The target is the addiction module toxin RelE, from Alphaproteobacteria.

Target sequence: MPEVVFGPAARVEIAEAAAWYEARRAGLGEAFVAEIDHIVGRMKSNSRQFPVLHRGIRRALLRHFPYGLFFLIHPDVIHVLACFHSSRDPRGWRERG

Starting nanobody, numbered sequentially along the chain: QVQLVESGGGVVQPGRSLRLSCAASGSLSPLQVMGWYRQAPGKQRELVASIYSRDGSTNYADSVKGRFTISRDNSKNTMYLQMNSLKPEDTAVYYCYAGDELGPSTNGIKISFYWGQGTQVTVSS

Predicted starting complex, target first:
């Protein structure tokens, strides 16, 4: 099973989004992180189920939050580059690849 | 487990400054975010500023950019919000928060959140 590694920008983005949701309602930030965790499990099982959008970068959409995880597949590692809100300028994650 | 205690709130005149402190007790994991939210009467909590321990990067709401500065003293496990050029619109209860990575989950990330009790800031003549 490949290891999933979160880049520093992605970690910041996830933490900030989760904090934002938790501020709206107790427990909502935990639900956001739980969906991230679920998607990571799917990446480990079959990373190629997620479509390629740009230069090998794939996107996994969250089901209950308007966010996507953006990642690259390497031989033994899945590298999560970004966690962006759906309305955010895609140039921000395209440059990380 | 982790407790956050705010201090430094008060009543001040427009144009003056305040410095908020947030002391964290308990252990924090290496990857964490800390920050300040505020809530005015009848409004939702809004982000004011956040700081990330790993690289010290910061984020500010547009309404406070250039006036407020968030900083952190890792040796004391304390975060500060320097609030300059205060306006009546800054009147709110200010809450410290922290996101703490509790170690590996099955899929590699788990974050718990902690909130302080809040400290009142009132800007009025």
């Amino acid at each position: 099973m490949p290891e999933v590694v979160f880049g520093p920008a992605a970690r910041v983005e996830i933490a900030e989004a989760a904090a934002w949701y938790e501020a709206r309602r107790a427990g909502l930030g935990e639900a956001f992180v739980a969906e991230i965790d679920h998607i990571v499990g799917r990446m480990k099982s079959n990373s190629r189920q997620f479509p390629v959008l740009h230069r090998g970068i794939r996107r996994a959409l969250l089901r209950h939050f308007p966010y996507g995880l953006f990642f690259l597949i390497h031989p033994d590692v899945i590298h999560v580059l970004a966690c962006f809100h759906s309305s955010r300028d895609p140039r921000g994650w395209r440059e990380r690849g | 487990q982790v407790q956050l205690v705010e201090s430094g709130g008060g009543v001040v005149q427009p144009g003056r400054s305040l410095r908020l402190s947030c002391a964290a007790s308990g252990s924090l994991s290496p990857l964490q975010v800390m920050g300040w939210y505020r809530q005015a009467p009848g409004k939702q909590r809004e982000l004011v500023a956040s700081i990330y321990s790993r690289d010290g990067s910061t984020n500010y709401a547009d309404s406070v950019k250039g006036r407020f500065t968030i900083s952190r003293d890792n040796s004391k496990n304390t975060m500060y919000l320097q609030m300059n050029s205060l306006k009546p619109e800054d009147t709110a209860v200010y809450y410290c928060y922290a996101g703490d990575e509790l170690g590996p989950s099955t899929n590699g990330i788990k974050i718990s959140f902690y909130w302080g009790q809040g400290t009142q800031v009132t800007v009025s003549s």

Every structure here is a computer model, and every effect on binding is predicted from those models rather than measured.

## Variant 1: position 33

The first mutation puts leucine in place of Val33, in the binder's CDR1. By the model, this variant is more likely to bind than the starting design. Valine touches the target's helical Ala15, while leucine keeps that contact and also reaches Glu16. Its extra length probably lets it cover more of the helix without bringing a polar group into the interface. This variant becomes the template, the design on which further mutations are made.

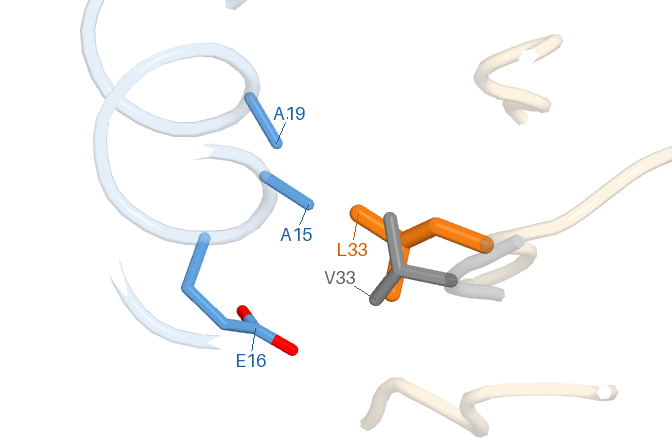
Leucine (orange) in place of Val33 (gray), with the target's Ala15, Glu16 and Ala19 in blue. In every panel, a dashed line is a polar contact in that particular model; some don't hold up in repeat predictions, and the text doesn't count them.

## Variant 2: positions 97, 102, 109 and 113

The binder's CDR3 receives histidine in place of both Tyr97 and Leu102, leucine in place of Ile109 and tyrosine in place of Phe113. Predicted binding is far weaker. In the template, Tyr97 covers the target's Ala19, Ile109 lies against Phe6, Ile14 and Ile36, and Phe113 rests on Ala18, Ala19, Glu22 and Gly29. Leu102 has no lasting contact. Added polarity may suit these largely nonpolar surfaces poorly, but the variant cannot be placed reliably and no single mutation can be blamed.

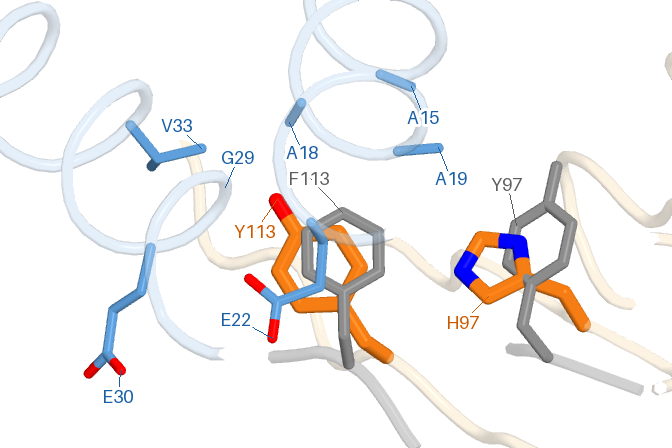
Tyrosine in place of Phe113 and histidine in place of Tyr97, with target residues including Ala18, Ala19, Glu22 and Gly29.

## Variant 3: position 107

With phenylalanine in place of Asn107 in CDR3, the nanobody is expected to be a weaker binder. The template's asparagine lies against the target's Lys44, with a hydrogen bond involving the backbone. Phenylalanine finds no stable partner, and the binder's Ile109 also loses touch with the target's Ile14. A large ring here seems to disturb how the neighboring loop sits.

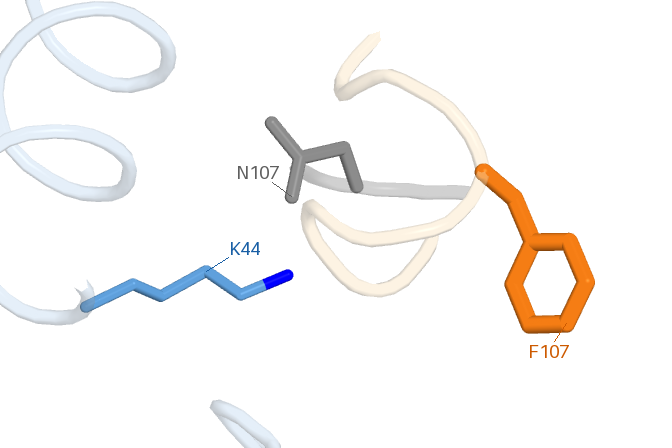
Phenylalanine in place of Asn107, with the target's Lys44.

## Variant 4: positions 52, 101, 104 and 109

This variant has isoleucine in place of Tyr52 in CDR2 and, in CDR3, glutamine in place of Glu101, lysine in place of Pro104 and leucine in place of Ile109. The result is a predicted loss. Neutral glutamine gives up Glu101's salt bridge to the target's Arg11, although the binder's Leu102 now leans on that arginine. Ile52 still meets the target's Val12, and Lys104 only grazes Val4. Leu109 keeps the target's Phe6 and Ile36, trades Ile14 for Val33 and adds a backbone hydrogen bond with Asp37. The missing salt bridge is a plausible cost, but it is not tested alone.

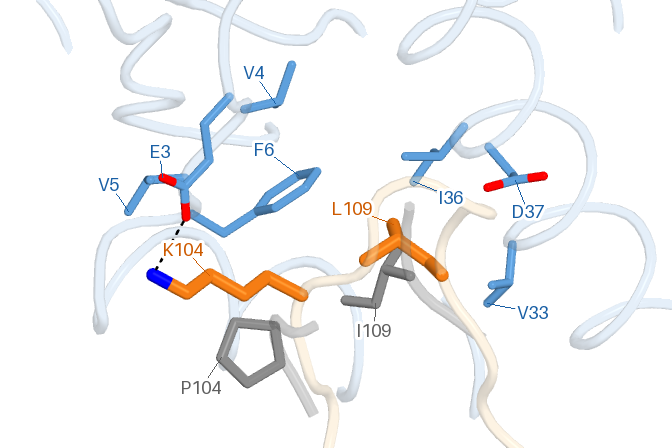
Leucine in place of Ile109 and lysine in place of Pro104, with target residues including Val4, Phe6, Val33, Ile36 and Asp37.

## Variant 5: position 113

Tryptophan in place of Phe113 makes the nanobody less likely to bind, by the model. Phenylalanine spans the target's Ala18, Ala19 and Glu22 on one helix and Gly29 on the next. Alanine and glycine let a flat ring come close to the backbone, and the larger indole may not fit the same space. That remains an inference, since the model settles on no dependable arrangement for this variant.

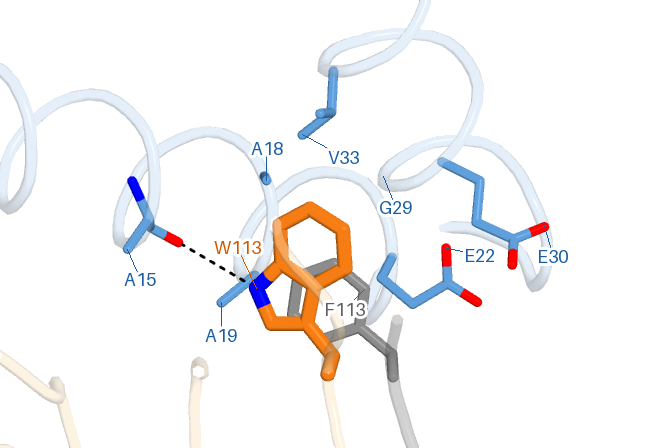
Tryptophan in place of Phe113, with target residues including Ala18, Ala19, Glu22 and Gly29.

## Variant 6: positions 33, 52, 109 and 113

Here the binder takes tyrosine in place of Leu33, tryptophan in place of Tyr52, and valine in place of both Ile109 and Phe113. A large predicted loss follows. The side chains facing the target's Val12, Ala15 and Glu16 grow, while those covering its Phe6 and Ala18 regions shrink. Crowding at one site and gaps at the other could both contribute, though there is no reliable complex in which to check.

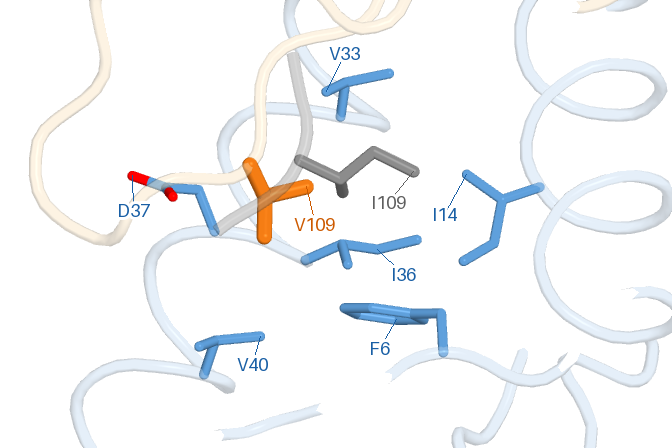
Valine in place of Ile109, with target residues including Phe6, Ile14 and Ile36.

## Variant 7: positions 104, 108, 111 and 113

CDR3 now carries leucine in place of both Pro104 and Ile111, serine in place of Gly108 and tyrosine in place of Phe113. This is expected to be a much weaker binder. In the template, Pro104 only brushes the target's Arg11, Gly108 makes a backbone hydrogen bond with Asp37, and Ile111 sits between Ala15 and Val33. Replacing proline and glycine can reshape a loop, but this variant's placement is too uncertain to show it. Tyr113 is shared with variant 2, which makes it a suspect without isolating it.

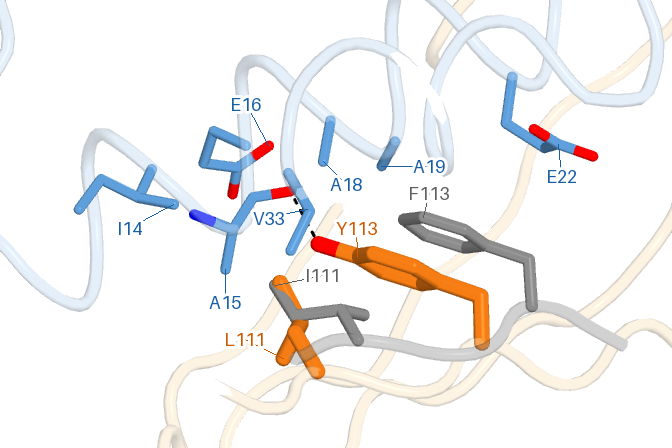
Tyrosine in place of Phe113 and leucine in place of Ile111, with target residues including Ala15, Ala18, Glu22 and Val33.

## Variant 8: positions 54, 102, 107 and 109

The mutations are glutamine in place of both Arg54 (CDR2) and Leu102, glutamate in place of Asn107 and threonine in place of Ile109. Together they weaken predicted binding. Glutamine removes a positive charge that sits close to the target's Arg11, which ought to be welcome. Threonine, however, brings a hydroxyl to the position facing the target's hydrophobic Phe6, Ile14 and Ile36, and Asn107's hold on Lys44 is put at risk. Without a trustworthy model of the complex, these effects cannot be separated.

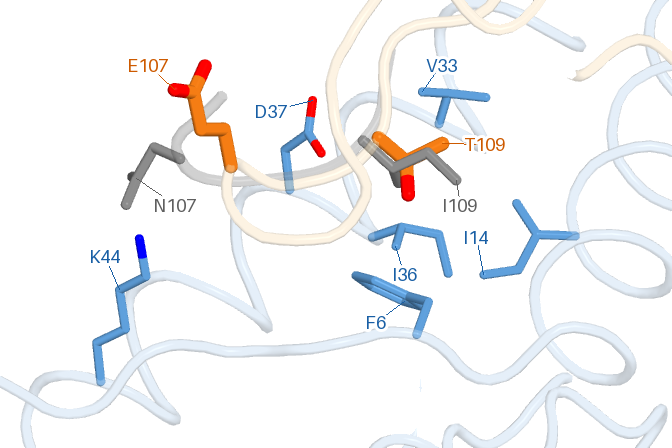
Threonine in place of Ile109 and glutamate in place of Asn107, with target residues including Phe6, Ile14, Ile36 and Lys44.

## Variant 9: position 111

Methionine in place of Ile111 leaves predicted binding essentially unchanged. Both side chains touch the target's Ala15 and Val33, so a flexible nonpolar chain can apparently stand in for the branched one. The binder's Leu102 gains contact with the target's Arg11 and Ile14, to no evident benefit. The template keeps isoleucine.

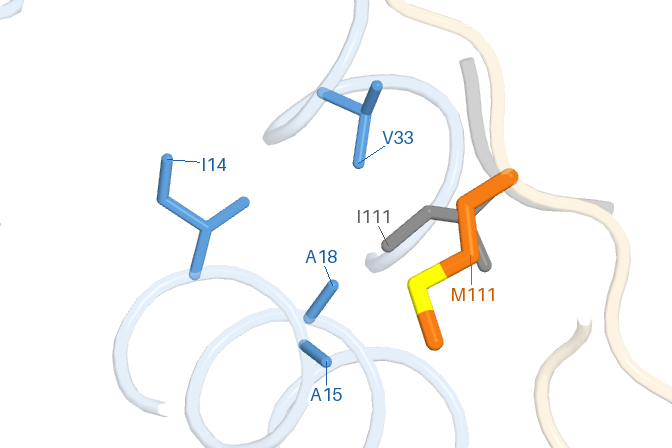
Methionine in place of Ile111, with the target's Ile14, Ala15, Ala18 and Val33.

## Variant 10: position 107

Glycine in place of Asn107 gives a predicted loss. The contact with the target's Lys44 disappears, and the glycine backbone instead hydrogen-bonds to the backbone of Val4, in a target strand. The binder's Thr106 picks up the target's Glu3, while Gly108 loses its hydrogen bond with Asp37. Since both a bulky ring and the absence of a side chain fare worse here, asparagine probably helps seat this part of the loop.

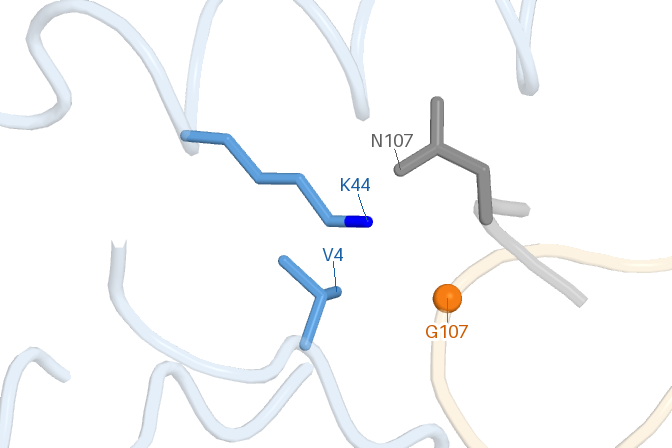
Glycine in place of Asn107, with the target's Val4 and Lys44.

## Variant 11: position 99

With glutamine in place of Gly99 in CDR3, predicted binding is stronger. Glycine has no lasting contact, whereas glutamine lies against the target's Ala15 and hydrogen-bonds to its backbone. Alanine has no polar side chain to pair with, but a long amide can reach the main chain beside it, which probably explains the gain. Elsewhere, the binder's Leu102 gains the target's Phe6, Phe113 trades Ala19 for Glu30, and Ile111 lets go of Ala15. This becomes the template.

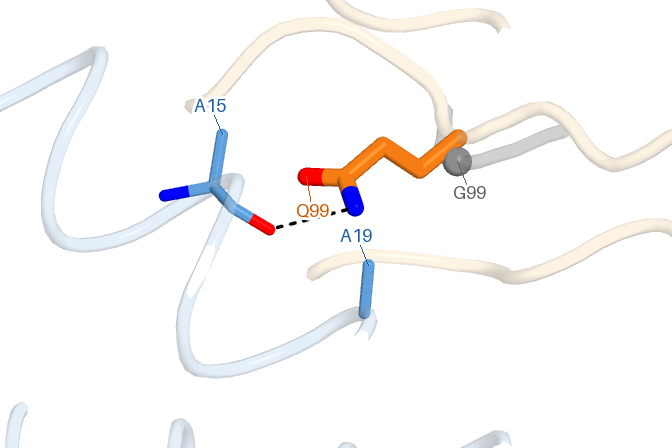
Glutamine in place of Gly99, with the target's Ala15 and Ala19.

## Variant 12: positions 108, 109, 111 and 113

This CDR3 has tyrosine in place of Gly108, phenylalanine in place of Ile109, valine in place of Ile111 and leucine in place of Phe113. By the model, it is far less likely to bind. The template's Ile109 now nestles among the target's Phe6, Val33, Ile36 and Asp37, with Ile111 also on Val33 and Phe113 farther along. All the replacements have substantial nonpolar surface, yet no convincing complex emerges. Shape presumably matters as much as hydrophobicity along this stretch.

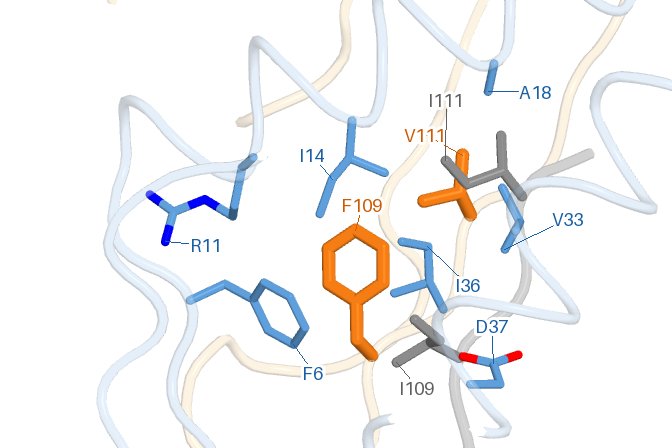
Phenylalanine in place of Ile109 and valine in place of Ile111, with target residues including Phe6, Val33, Ile36 and Asp37.

## Variant 13: positions 33, 102, 108 and 111

The binder receives tyrosine in place of Leu33, glycine in place of Leu102, asparagine in place of Gly108 and tryptophan in place of Ile111. It is expected to bind more weakly. Tyr33 retains the target's Ala15 and Glu16, and Trp111 adds Ile14 and Ala15 to the existing Val33 contact. But Gly102 gives up Phe6 and a backbone hydrogen bond with Arg11, and Asn108 has no stable partner. The binder's Ile109 also loses the target's Ile36 and its hydrogen bond with Asp37. The extra surface tryptophan covers seems not to repay these losses.

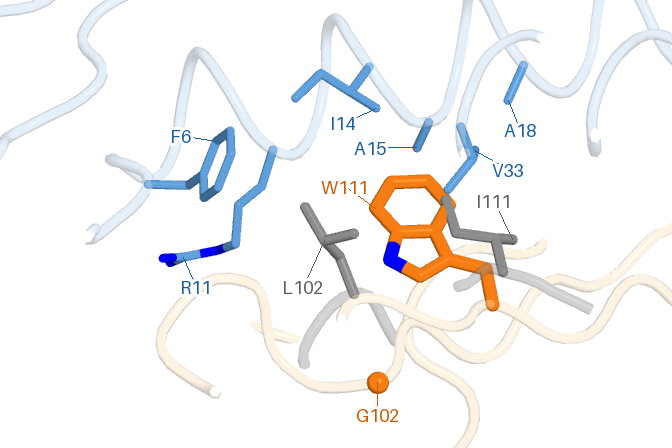
Tryptophan in place of Ile111 and glycine in place of Leu102, with target residues including Phe6, Arg11, Ile14, Ala15 and Val33.

## Variant 14: position 52

Valine in place of Tyr52 weakens predicted binding. Both residues touch the target's Val12, so the contacts alone do not explain the difference. The broad ring may cover that valine more fully, which would also be consistent with the loss in variant 4, where isoleucine holds this position.

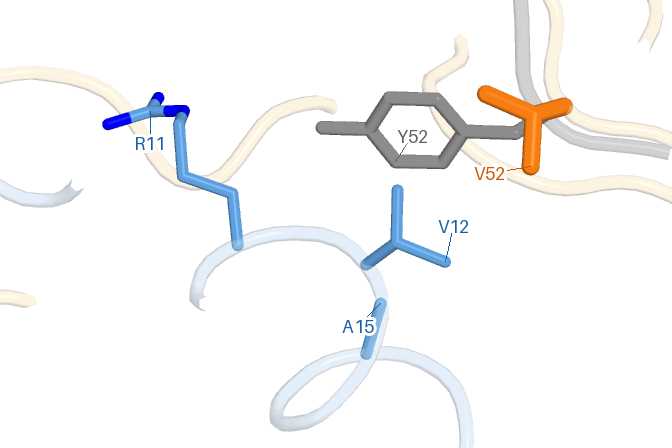
Valine in place of Tyr52, with the target's Arg11, Val12 and Ala15.

## Variant 15: position 109

Leucine in place of Ile109, on its own, makes no real difference to predicted binding. It keeps the target's Phe6, Ile36 and Asp37, including the backbone hydrogen bond, and drops Val33. The site appears to accept either isomer, suggesting that the other mutations drive the losses in variants 2 and 4, although those use an earlier template. Isoleucine stays in the template.

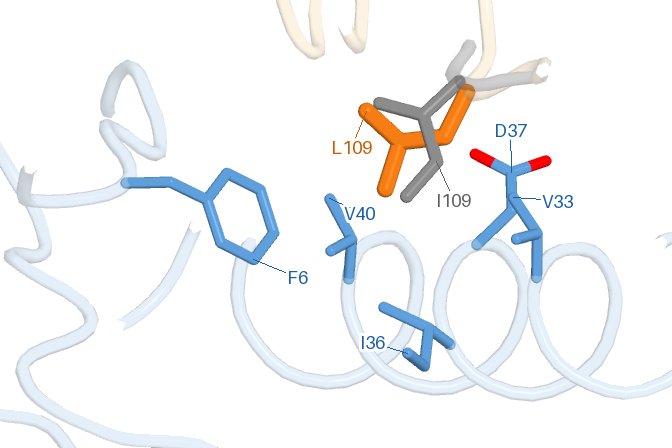
Leucine in place of Ile109, with the target's Phe6, Val33, Ile36, Asp37 and Val40.

## Variant 16: positions 33, 102, 105 and 111

This variant has lysine in place of both Leu33 and Ile111, serine in place of Leu102 and glutamate in place of Ser105. The predicted loss is large. The replaced leucines and isoleucine cover the target's Ala15, Glu16, Phe6 and Val33, while Ser105 only skims Lys44. Burying charged or polar groups on mostly nonpolar surface costs them their bonds to water. That is a reasonable explanation, though the variant's position on the target is unresolved.

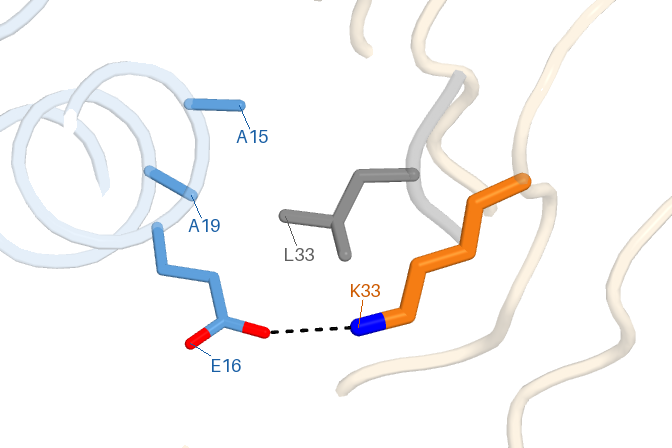
Lysine in place of Leu33, with the target's Ala15, Glu16 and Ala19.

## Variant 17: position 97

With phenylalanine in place of Tyr97, the nanobody is less likely to bind, by the model. Only a hydroxyl is removed, yet the ring now just grazes the target's Ala19, and the binder's framework Arg45 loses its backbone hydrogen bond with the target's Arg24. The hydroxyl may help position this side of the interface, even though it shows no hydrogen bond of its own to the target.

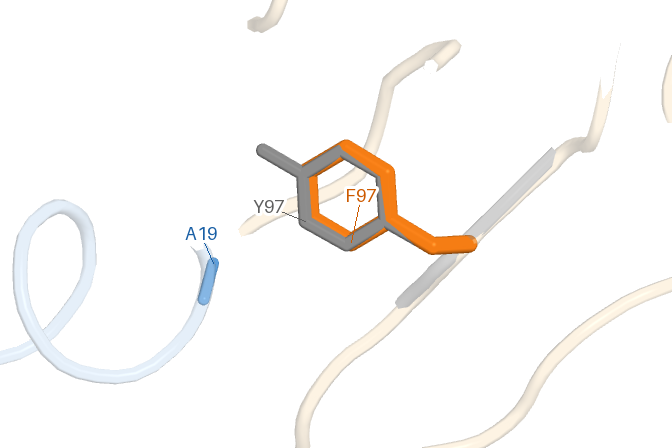
Phenylalanine in place of Tyr97, with the target's Ala19.

## Variant 18: positions 54, 100, 108 and 109

The binder takes glutamate in place of Arg54, threonine in place of Asp100, arginine in place of Gly108 and leucine in place of Ile109. The combination is a predicted gain. Glu54 makes no lasting contact, but it removes the like-charge pairing with the target's Arg11. Position 100 has no stable partner before or after, and Arg108, like the glycine, only brushes the target's Asp37. Leu109 keeps Phe6 and Asp37, with the hydrogen bond, and exchanges Val33 and Ile36 for Val40. Since leucine alone is neutral, the gain probably depends on the other mutations, perhaps through better charge matching. All four are carried forward.

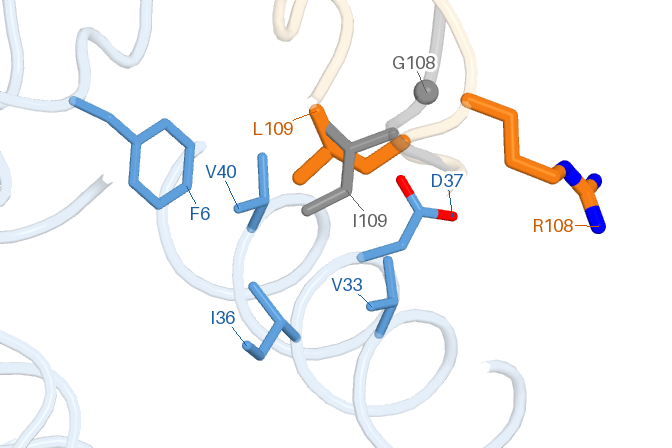
Leucine in place of Ile109 and arginine in place of Gly108, with the target's Phe6, Val33, Ile36, Asp37 and Val40.

## The resulting design and its target

Variant 18 is the best design overall and is expected to be a much stronger binder than the starting nanobody. It carries Leu33, Glu54, Gln99, Thr100, Arg108 and Leu109, and its interface is modelled with confidence.

Final sequence: QVQLVESGGGVVQPGRSLRLSCAASGSLSPLQLMGWYRQAPGKQRELVASIYSEDGSTNYADSVKGRFTISRDNSKNTMYLQMNSLKPEDTAVYYCYAQTELGPSTNRLKISFYWGQGTQVTVSS

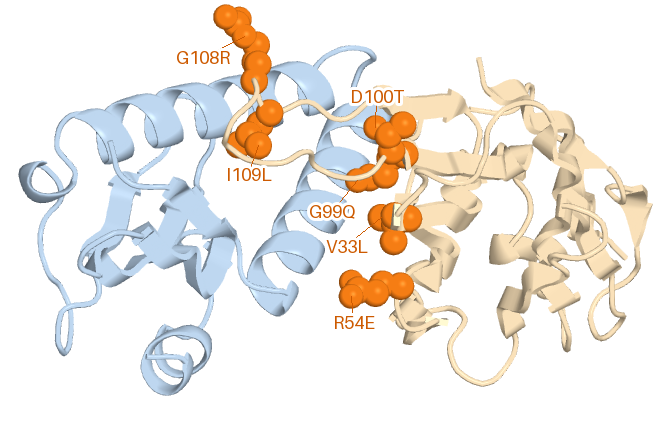
The whole final complex, with the target in pale blue, the binder in pale orange and the side chains that differ from the start as orange spheres.

The predictions favor close coverage of the target's alanine-rich helix. On the binder, that means leucine at 33 against Ala15 and Glu16, glutamine at 99 reaching the Ala15 backbone, and tyrosines at 52 and 97 over Val12 and Ala19. The binder's framework residues Tyr37, Gln44, Arg45 and Trp115 extend the coverage to the target's Ala23 and Arg24.

Across the target's neighboring helix and strand, the predictions favor nonpolar CDR3 side chains of the right size: leucine at 102 and leucine or isoleucine at 109 around Phe6, isoleucine or methionine at 111 on Val33, and phenylalanine at 113 between Ala18 and Gly29. Asparagine is preferred at binder position 107, and the better designs keep a CDR3 backbone hydrogen bond with the target's Asp37.

The single mutations argue against tryptophan at binder position 113, valine at 52, phenylalanine at 97, and phenylalanine or glycine at 107. Less directly, the combinations argue against charged or polar replacements at the nonpolar contacts, against losing Glu101, and against leaving a positive charge beside the target's Arg11.